# Side-chain swaps in a nanobody against a surface-adhesin E family protein

The target is a surface-adhesin E family protein from Spirabiliibacterium.

Target sequence: MKKWIIFCLGMCSLSTWANQWHYIADTLTGDKIYINLQRSRVLTDRVWVKVNFKKPRNDLGEQKGITHLMMEYQYSCDDWTIANRQTLIYGKHNKKIGQETNKKPQAQPMPDTAKDGILKTICRK

Starting nanobody, numbered sequentially along the chain: QVQLVESGGGPVEAGGSLRLSCAASGRTSSIYAMAWFRQAPGKEREFLSVLRWSDGSTSIADSVKGRFTMSRDPAKITVYLQMNGLKPEDTAVYYCAAALSALFPSGRDDLWYDDWGQGTQVTVSS

Folding the sequences together gives this model.
């Protein structure tokens, strides 16, 4: 395979793969948290996080068969603050089955929580 | 924003009991659930219990089941953790947390909680 040539044309091939969803942590229940490090042309104070459940969840509100969540956070590296803005709820076959929104003010997360880990990853601390 | 203040911690002899309180203030109408966690020195934070605000139902971690009980006073917007049969391994800082979103799994992971108290120290002597 021509990995060296592809890699030299730019971290681009491997960076493109890595930049969609980058694993950052497990939840306390063993679910996996990923962050989307892809920078858009409209770079803002927003980041997407995916939580992949170890097994389909039937205990998250009224929805059944939840396999993953996609959560949008608004953040500030300067203030070390973060807040969830929306959560997209997915079932099998990547089907969106629900959504929540939130207007809670950004706040500093408690140290060593998942939200603190998201900031450490985004803000390279 | 919800402010949480824990109290009731302190030194206690093994076999003793303590009742922790966590009073909520601020935007308390947004509270969907409240929980207790603890963190012993050098250990990861551990889930203890959660109370759903709508009906007062609770869930408690197996490690403390039979010894710890969670309850609430809805008029005071306060939750309690009654801890009986305390052991030296229960020594930790105890934290209260509040979830302000209806998206709320079993409540066992810190990801689901939006606001946290400062913690109250419990020290169990042998």
């Amino acid at each position: 395979m021509k990995k060296w040539i592809i890699f030299c044309l730019g971290m681009c091939s491997l960076s493109t793969w890595a930049n969609q969803w980058h694993y950052i942590a497990d939840t306390l229940t063993g679910d996996k948290i990923y962050i989307n490090l892809q920078r858009s042309r409209v770079l803002t104070d927003r980041v997407w996080v995916k939580v992949n459940f170890k097994k389909p969840r039937n205990d998250l509100g009224e929805q059944k068969g939840i396999t993953h969540l996609m959560m949008e956070y608004q953040y500030s590296c300067d203030d070390w603050t973060i807040a969830n803005r929306q959560t997209l709820i997915y079932g099998k076959h990547n089907k969106k089955i629900g959504q929540e929104t939130n207007k809670k003010p950004q706040a500093q997360p408690m140290p060593d929580t998942a939200k603190d880990g998201i900031l450490k990853t985004i803000c390279r601390k | 924003q919800v402010q949480l203040v824990e109290s009731g911690g302190g030194p206690v002899e093994a076999g003793g009991s303590l009742r922790l309180s966590c009073a909520a203030s601020g935007r308390t109408s947004s509270i969907y659930a409240m929980a207790w966690f603890r963190q012993a020195p050098g250990k990861e934070r551990e889930f203890l219990s959660v109370l759903r605000w709508s009906d007062g139902s609770t869930s408690i971690a197996d490690s403390v089941k039979g010894r710890f009980t969670m309850s609430r006073d809805p008029a005071k917007i306060t939750v309690y953790l009654q801890m009986n049969g305390l052991k030296p391994e229960d020594t930790a800082v105890y934290y209260c947390a509040a979830a302000l979103s209806a998206l709320f799994p079993s409540g066992r992971d810190d990801l689901w909680y939006d606001d946290w108290g400062q913690g109250t120290q419990v020290t169990v002597s042998s």

Every structure and outcome here is a computed prediction, and none is a laboratory measurement.

## Design 1: A102Y+S106T

The A102Y+S106T variant's engagement with the target is predicted to intensify relative to the start. Both swaps lie in CDR3, the binder's third antigen-binding loop. A102 has no lasting contact, whereas the larger tyrosine rests against target E100. Position 106 stays peripheral: serine grazes target R57, and threonine grazes R57 and D59. The tyrosine's added surface may explain the gain, but neither swap is tested alone. Both carry forward.

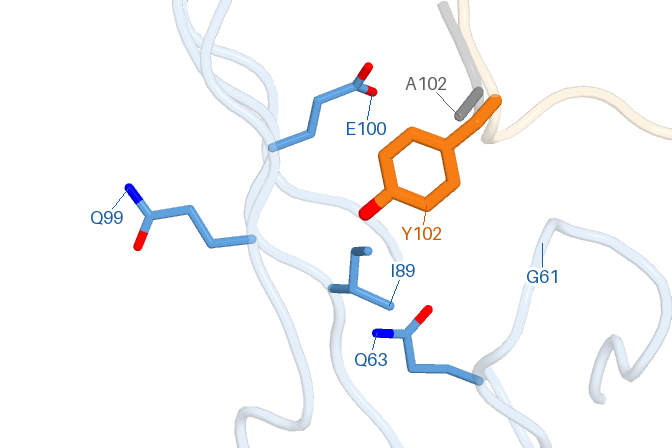
A102Y, with the old side chain gray, the new one orange, and target residues including I89, Q99 and E100 blue. These views use one predicted model apiece and draw its polar contacts as dashes; the text counts only contacts that most of the models share.

## Design 2: D114P

The D114P variant is predicted to be a far worse binder than the best design so far. In CDR3, D114 lies against target K104 and forms salt bridges with K104 and K115. Proline removes the charge and restricts the backbone. Either could matter, but the variant cannot be placed reliably on the target. Aspartate stays.

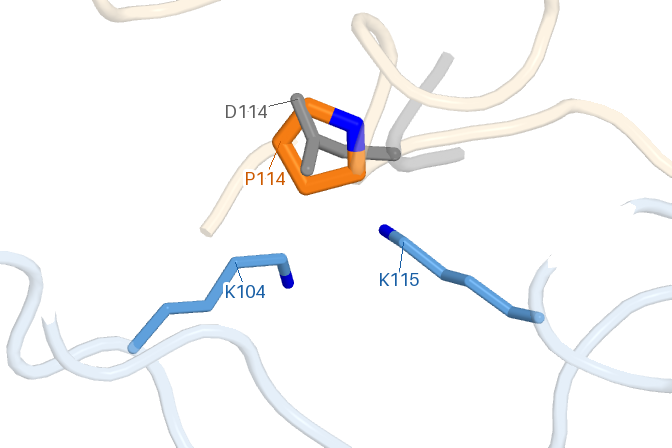
D114P with target K104 and K115.

## Design 3: L103F

The L103F variant is expected to bind less avidly than the best design so far. The CDR3 leucine nestles against target T87, I89 and E100. Phenylalanine keeps I89 but trades the others for L60, I66 and L69, while binder D109 gains a hydrogen bond to target T27. These new contacts apparently do not make up for leucine's fit, and the swap is dropped.

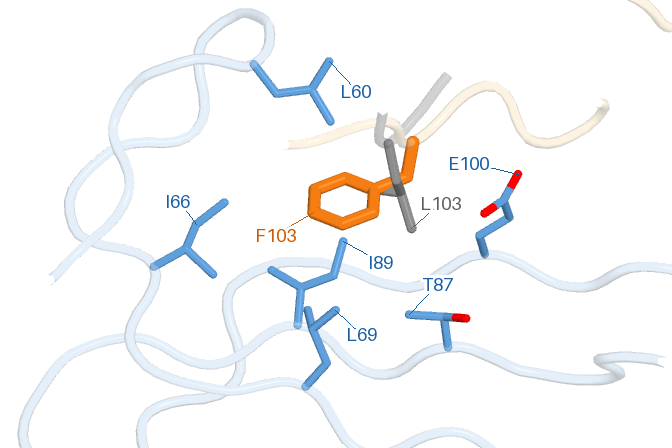
L103F among target L60, I66, L69, T87, I89 and E100.

## Design 4: L103M+D110Q

After L103M+D110Q, predicted binding falls far below that of the best design so far. Before these CDR3 swaps, L103 meets target T87, I89 and E100, while D110 touches target T113 and hydrogen-bonds to the backbone of A114. Both replacements are longer and more flexible, and glutamine lacks aspartate's charge. The variant has no dependable placement, and the loss cannot be assigned to either swap. Neither is kept.

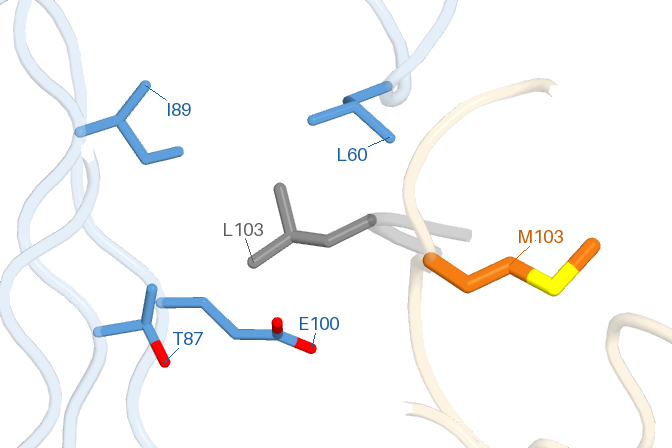
L103M, overlaid on the earlier design's pose, with target L60, T87, I89 and E100.

## Design 5: W112F

The modelled W112F complex holds together more tightly than that of the best design so far. The CDR3 tryptophan contacts target F53 and L69, whereas phenylalanine contacts L60 and L69. Elsewhere, binder Y102 gains a hydrogen bond to the target backbone at Q99, and binder T106 now bonds to it at L60. The smaller ring may let the loop settle while preserving hydrophobic contact. F112 carries forward.

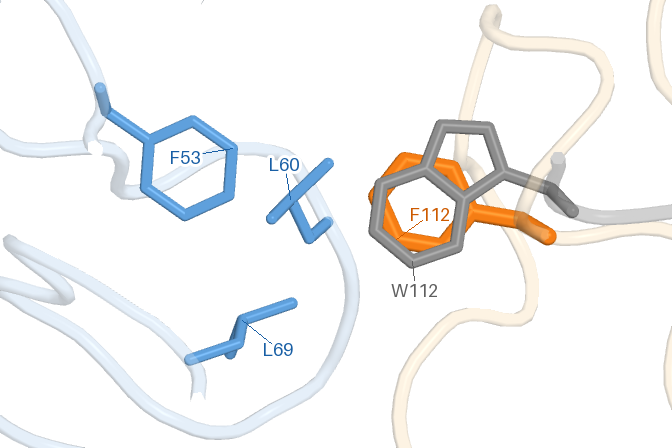
W112F beside target F53, L60 and L69.

## Design 6: D114R

Judged against the best design so far, the D114R variant's predicted hold is far looser. The swap replaces the CDR3 aspartate that pairs with target K115 and leans on K104. A positive arginine would plausibly repel these lysines, although its actual placement is uncertain. Aspartate stays.

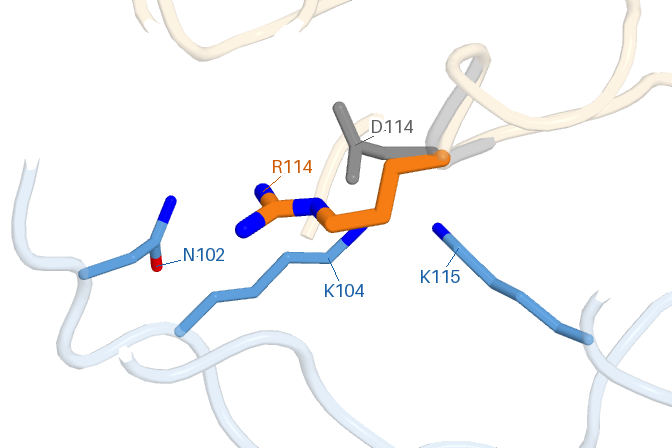
D114R, overlaid on the earlier design's pose, with target N102, K104 and K115.

## Design 7: S101T

The S101T variant's engagement is predicted to fade sharply from that of the best design so far. The CDR3 serine hydrogen-bonds to target E100. Threonine hardly reaches that residue, and the backbone of binder Y102 also loses its bond to it. Since both side chains carry a hydroxyl, the added methyl group probably upsets the geometry. Serine stays.

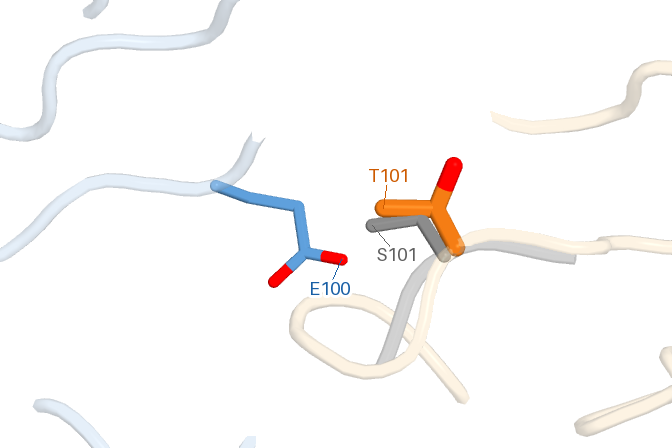
S101T beside target E100.

## Design 8: D109N

The D109N variant is computed to be a much worse binder than the best design so far. In CDR3, D109 sits against target T27 and L28, hydrogen-bonding to T27 and the backbone of L28 and T29. Asparagine retains only the packing against T27. Binder Y102 and T106 also lose bonds to the target backbone, although binder P105 and F112 gain contact with target L60 and F53, respectively. The site seems to need a carboxylate, whose oxygens can both accept hydrogen bonds. Aspartate stays.

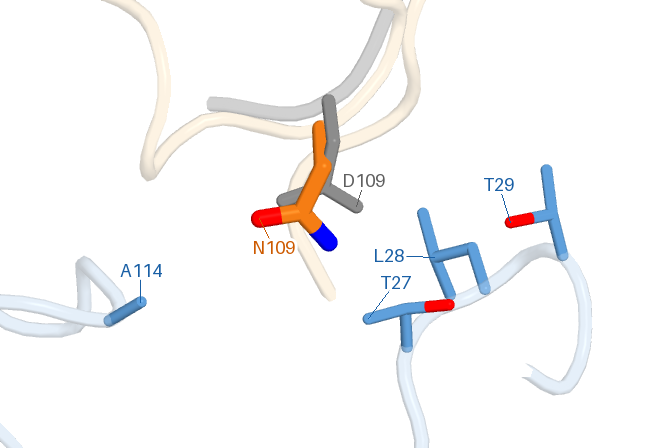
D109N with target T27, L28, T29 and A114.

## Design 9: S101W

The S101W variant is expected to bind far less avidly than the best design so far. A bulky indole replaces the small CDR3 hydroxyl that bonds to target E100. No trustworthy arrangement of the complex emerges, but limited room would explain both this result and S101T. The swap is dropped.

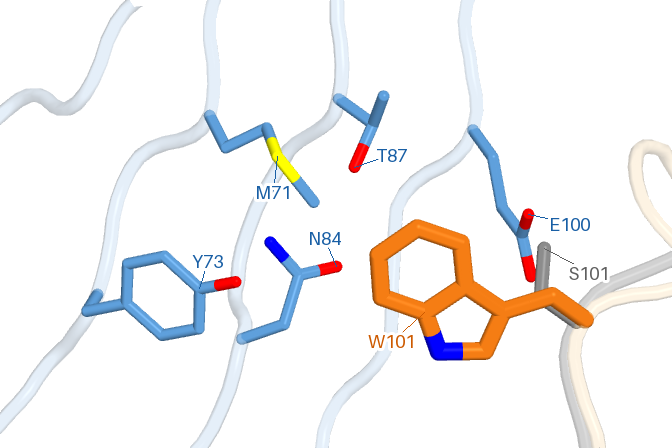
S101W with target M71, Y73, N84, T87 and E100.

## Design 10: D114T

After D114T, modelled binding is greatly reduced from the best design so far. Neutral threonine cannot reproduce this CDR3 aspartate's salt bridge to target K115, and its own contacts remain unresolved. Proline, arginine and threonine all remove the negative charge, which suggests a shared cause for their losses. Aspartate stays.

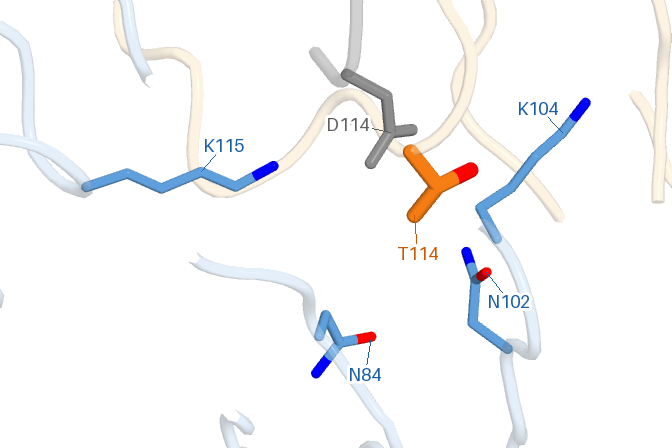
D114T with target N84, N102, K104 and K115.

## Design 11: R108K

The R108K complex is predicted to be less tight than that of the best design so far. The CDR3 arginine only brushes target T29, while lysine settles against target L28. Meanwhile, binder D109 loses its packing against L28 and its bonds to the backbone of L28 and T29. The swap preserves charge but may disturb this important neighbor, and it is not kept.

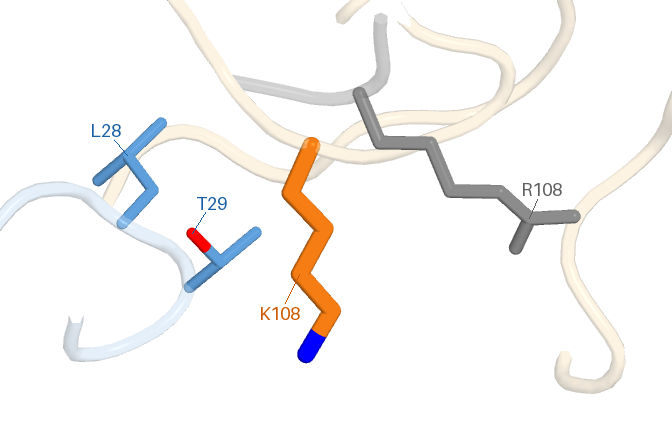
R108K beside target L28 and T29.

## Design 12: G107D

Judged against the best design so far, the G107D variant's computed hold is neither noticeably firmer nor looser. The CDR3 glycine skims target L60. Aspartate forms a salt bridge with target R57 but also approaches the like-charged D59. Binder Y102 gains contact with target I89, and binder F104 with G61, including a backbone hydrogen bond. However, F104 leaves target L60 and L69, and binder L103 leaves E100. Gains and losses appear to cancel, and glycine stays.

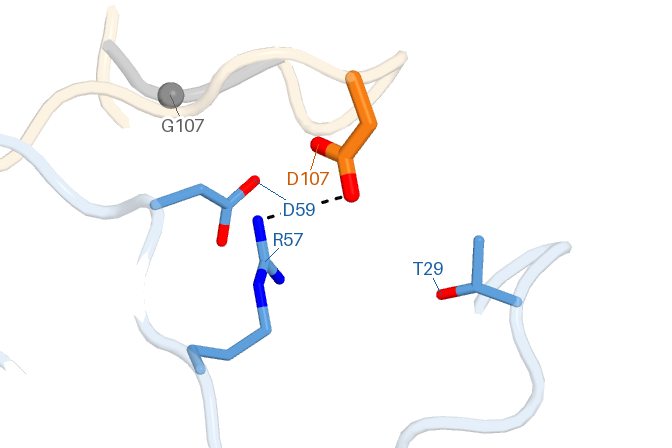
G107D, with the old binder overlaid on the new pose, near target T29, R57 and D59.

## Design 13: L111I

The L111I variant's engagement is predicted to intensify beyond that of the best design so far. At this CDR3 position, both isomers touch target M71 and A114, so the contacts do not explain the gain. Branching nearer the backbone might improve the fit or steady the loop. I111 carries forward.

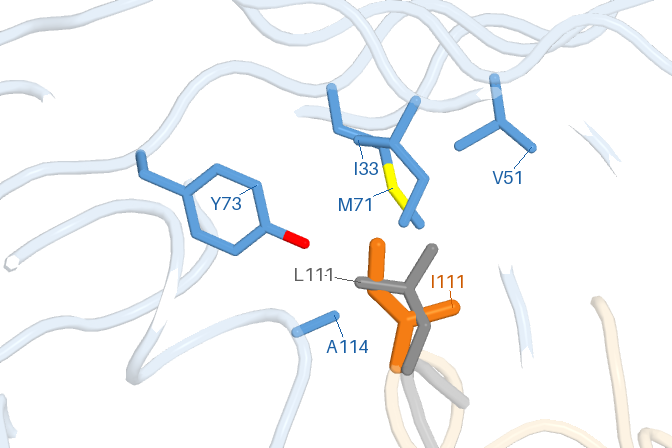
L111I among target I33, V51, M71, Y73 and A114.

## Design 14: L103N

The L103N variant is predicted to be a far poorer binder than the best design so far. Asparagine keeps the CDR3 leucine's contact with target E100 but loses T87 and I89, suggesting that a polar amide suits this largely nonpolar patch badly. Binder S101 also loses its bond to target E100, and binder D109 and F112 lose packing against target T29 and L60, respectively. Leucine stays.

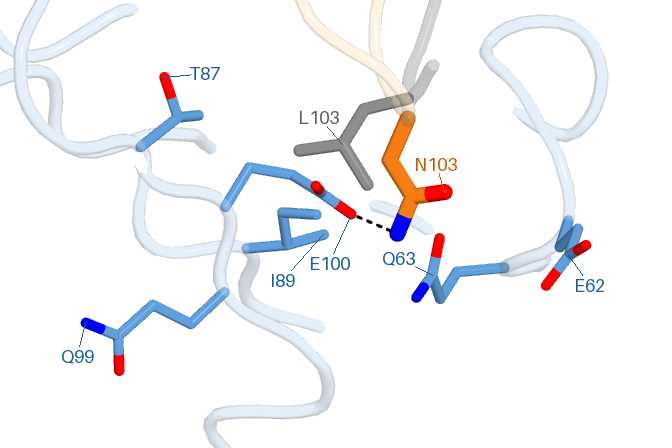
L103N with target residues including T87, I89 and E100.

## Design 15: I111M

The I111M variant is expected to bind much less avidly than the best design so far. In CDR3, methionine still meets target M71 but exchanges A114 for V51. Binder D109 loses both its hydrogen bond and its packing with target T27. The longer, unbranched chain may shift the loop, so hydrophobicity alone seems insufficient here. Isoleucine stays.

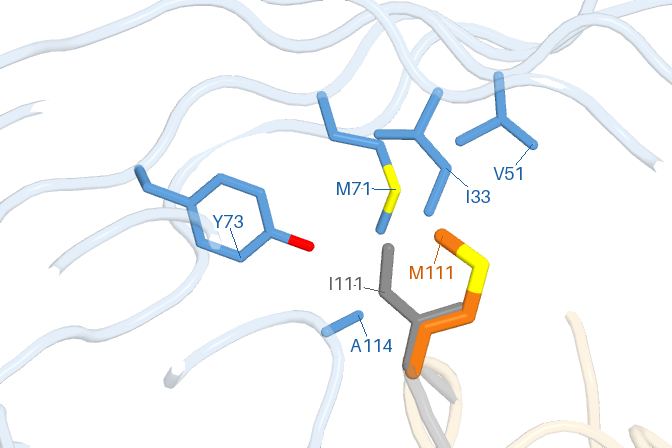
I111M among target I33, V51, M71, Y73 and A114.

## Design 16: T106E

After T106E, predicted binding is about unchanged from the best design so far. The CDR3 threonine hydrogen-bonds to the target backbone at D59, L60 and G61. Glutamate gives up the side-chain bonds but keeps the backbone-to-backbone bond with L60 and lies against that residue. Binder D109 also loses its bond to target T27. The retained backbone link and new packing may cushion these losses. Threonine stays.

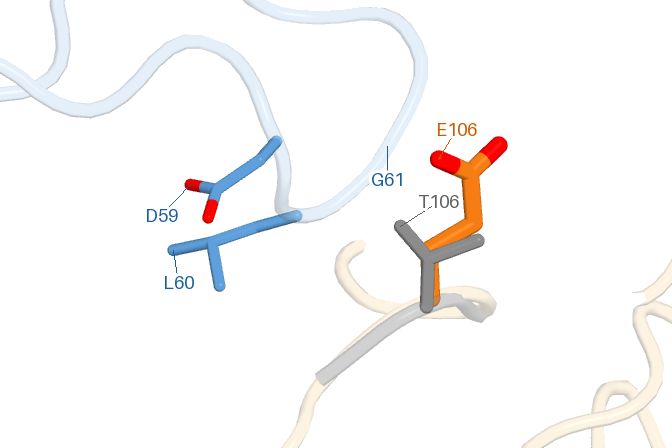
T106E beside target D59, L60 and G61.

## The final design: A102Y+S106T+L111I+W112F

Design 13 is the best overall. It is predicted to bind far better than the start, with a confidently modelled interface.

Final sequence: QVQLVESGGGPVEAGGSLRLSCAASGRTSSIYAMAWFRQAPGKEREFLSVLRWSDGSTSIADSVKGRFTMSRDPAKITVYLQMNGLKPEDTAVYYCAAALSYLFPTGRDDIFYDDWGQGTQVTVSS

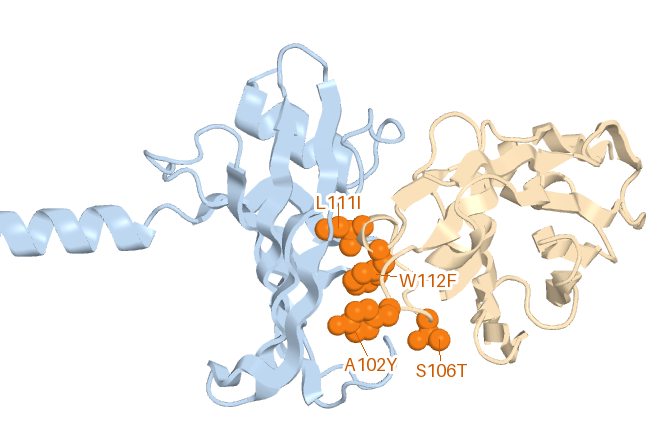
The final complex, with the target pale blue, the binder pale orange, and the side chains of A102Y+S106T+L111I+W112F as orange spheres.

## What this target wants from a binder

The predictions favor an interface carried by CDR3, with aspartate at 109 to bond with target T27 through T29, aspartate at 114 to pair with target K104 and K115, and a small serine at 101 facing target E100. Binder Y102, T106 and D110 add bonds to the target backbone, though 106 also tolerates glutamate. In the unvaried framework, F37 meets target L28, while R45, Y95 and W116 meet target M110.

At the binder's hydrophobic positions, the predictions favor particular shapes: leucine at 103 against target T87 and I89, isoleucine at 111 against M71 and A114, and phenylalanine at 112 against L60 and L69. They argue against removing the charge at 109 or 114, enlarging 101, placing phenylalanine or asparagine at 103, or using methionine at 111. Even a conservative swap such as R108K is disfavored when it costs a neighbor its hydrogen bonds.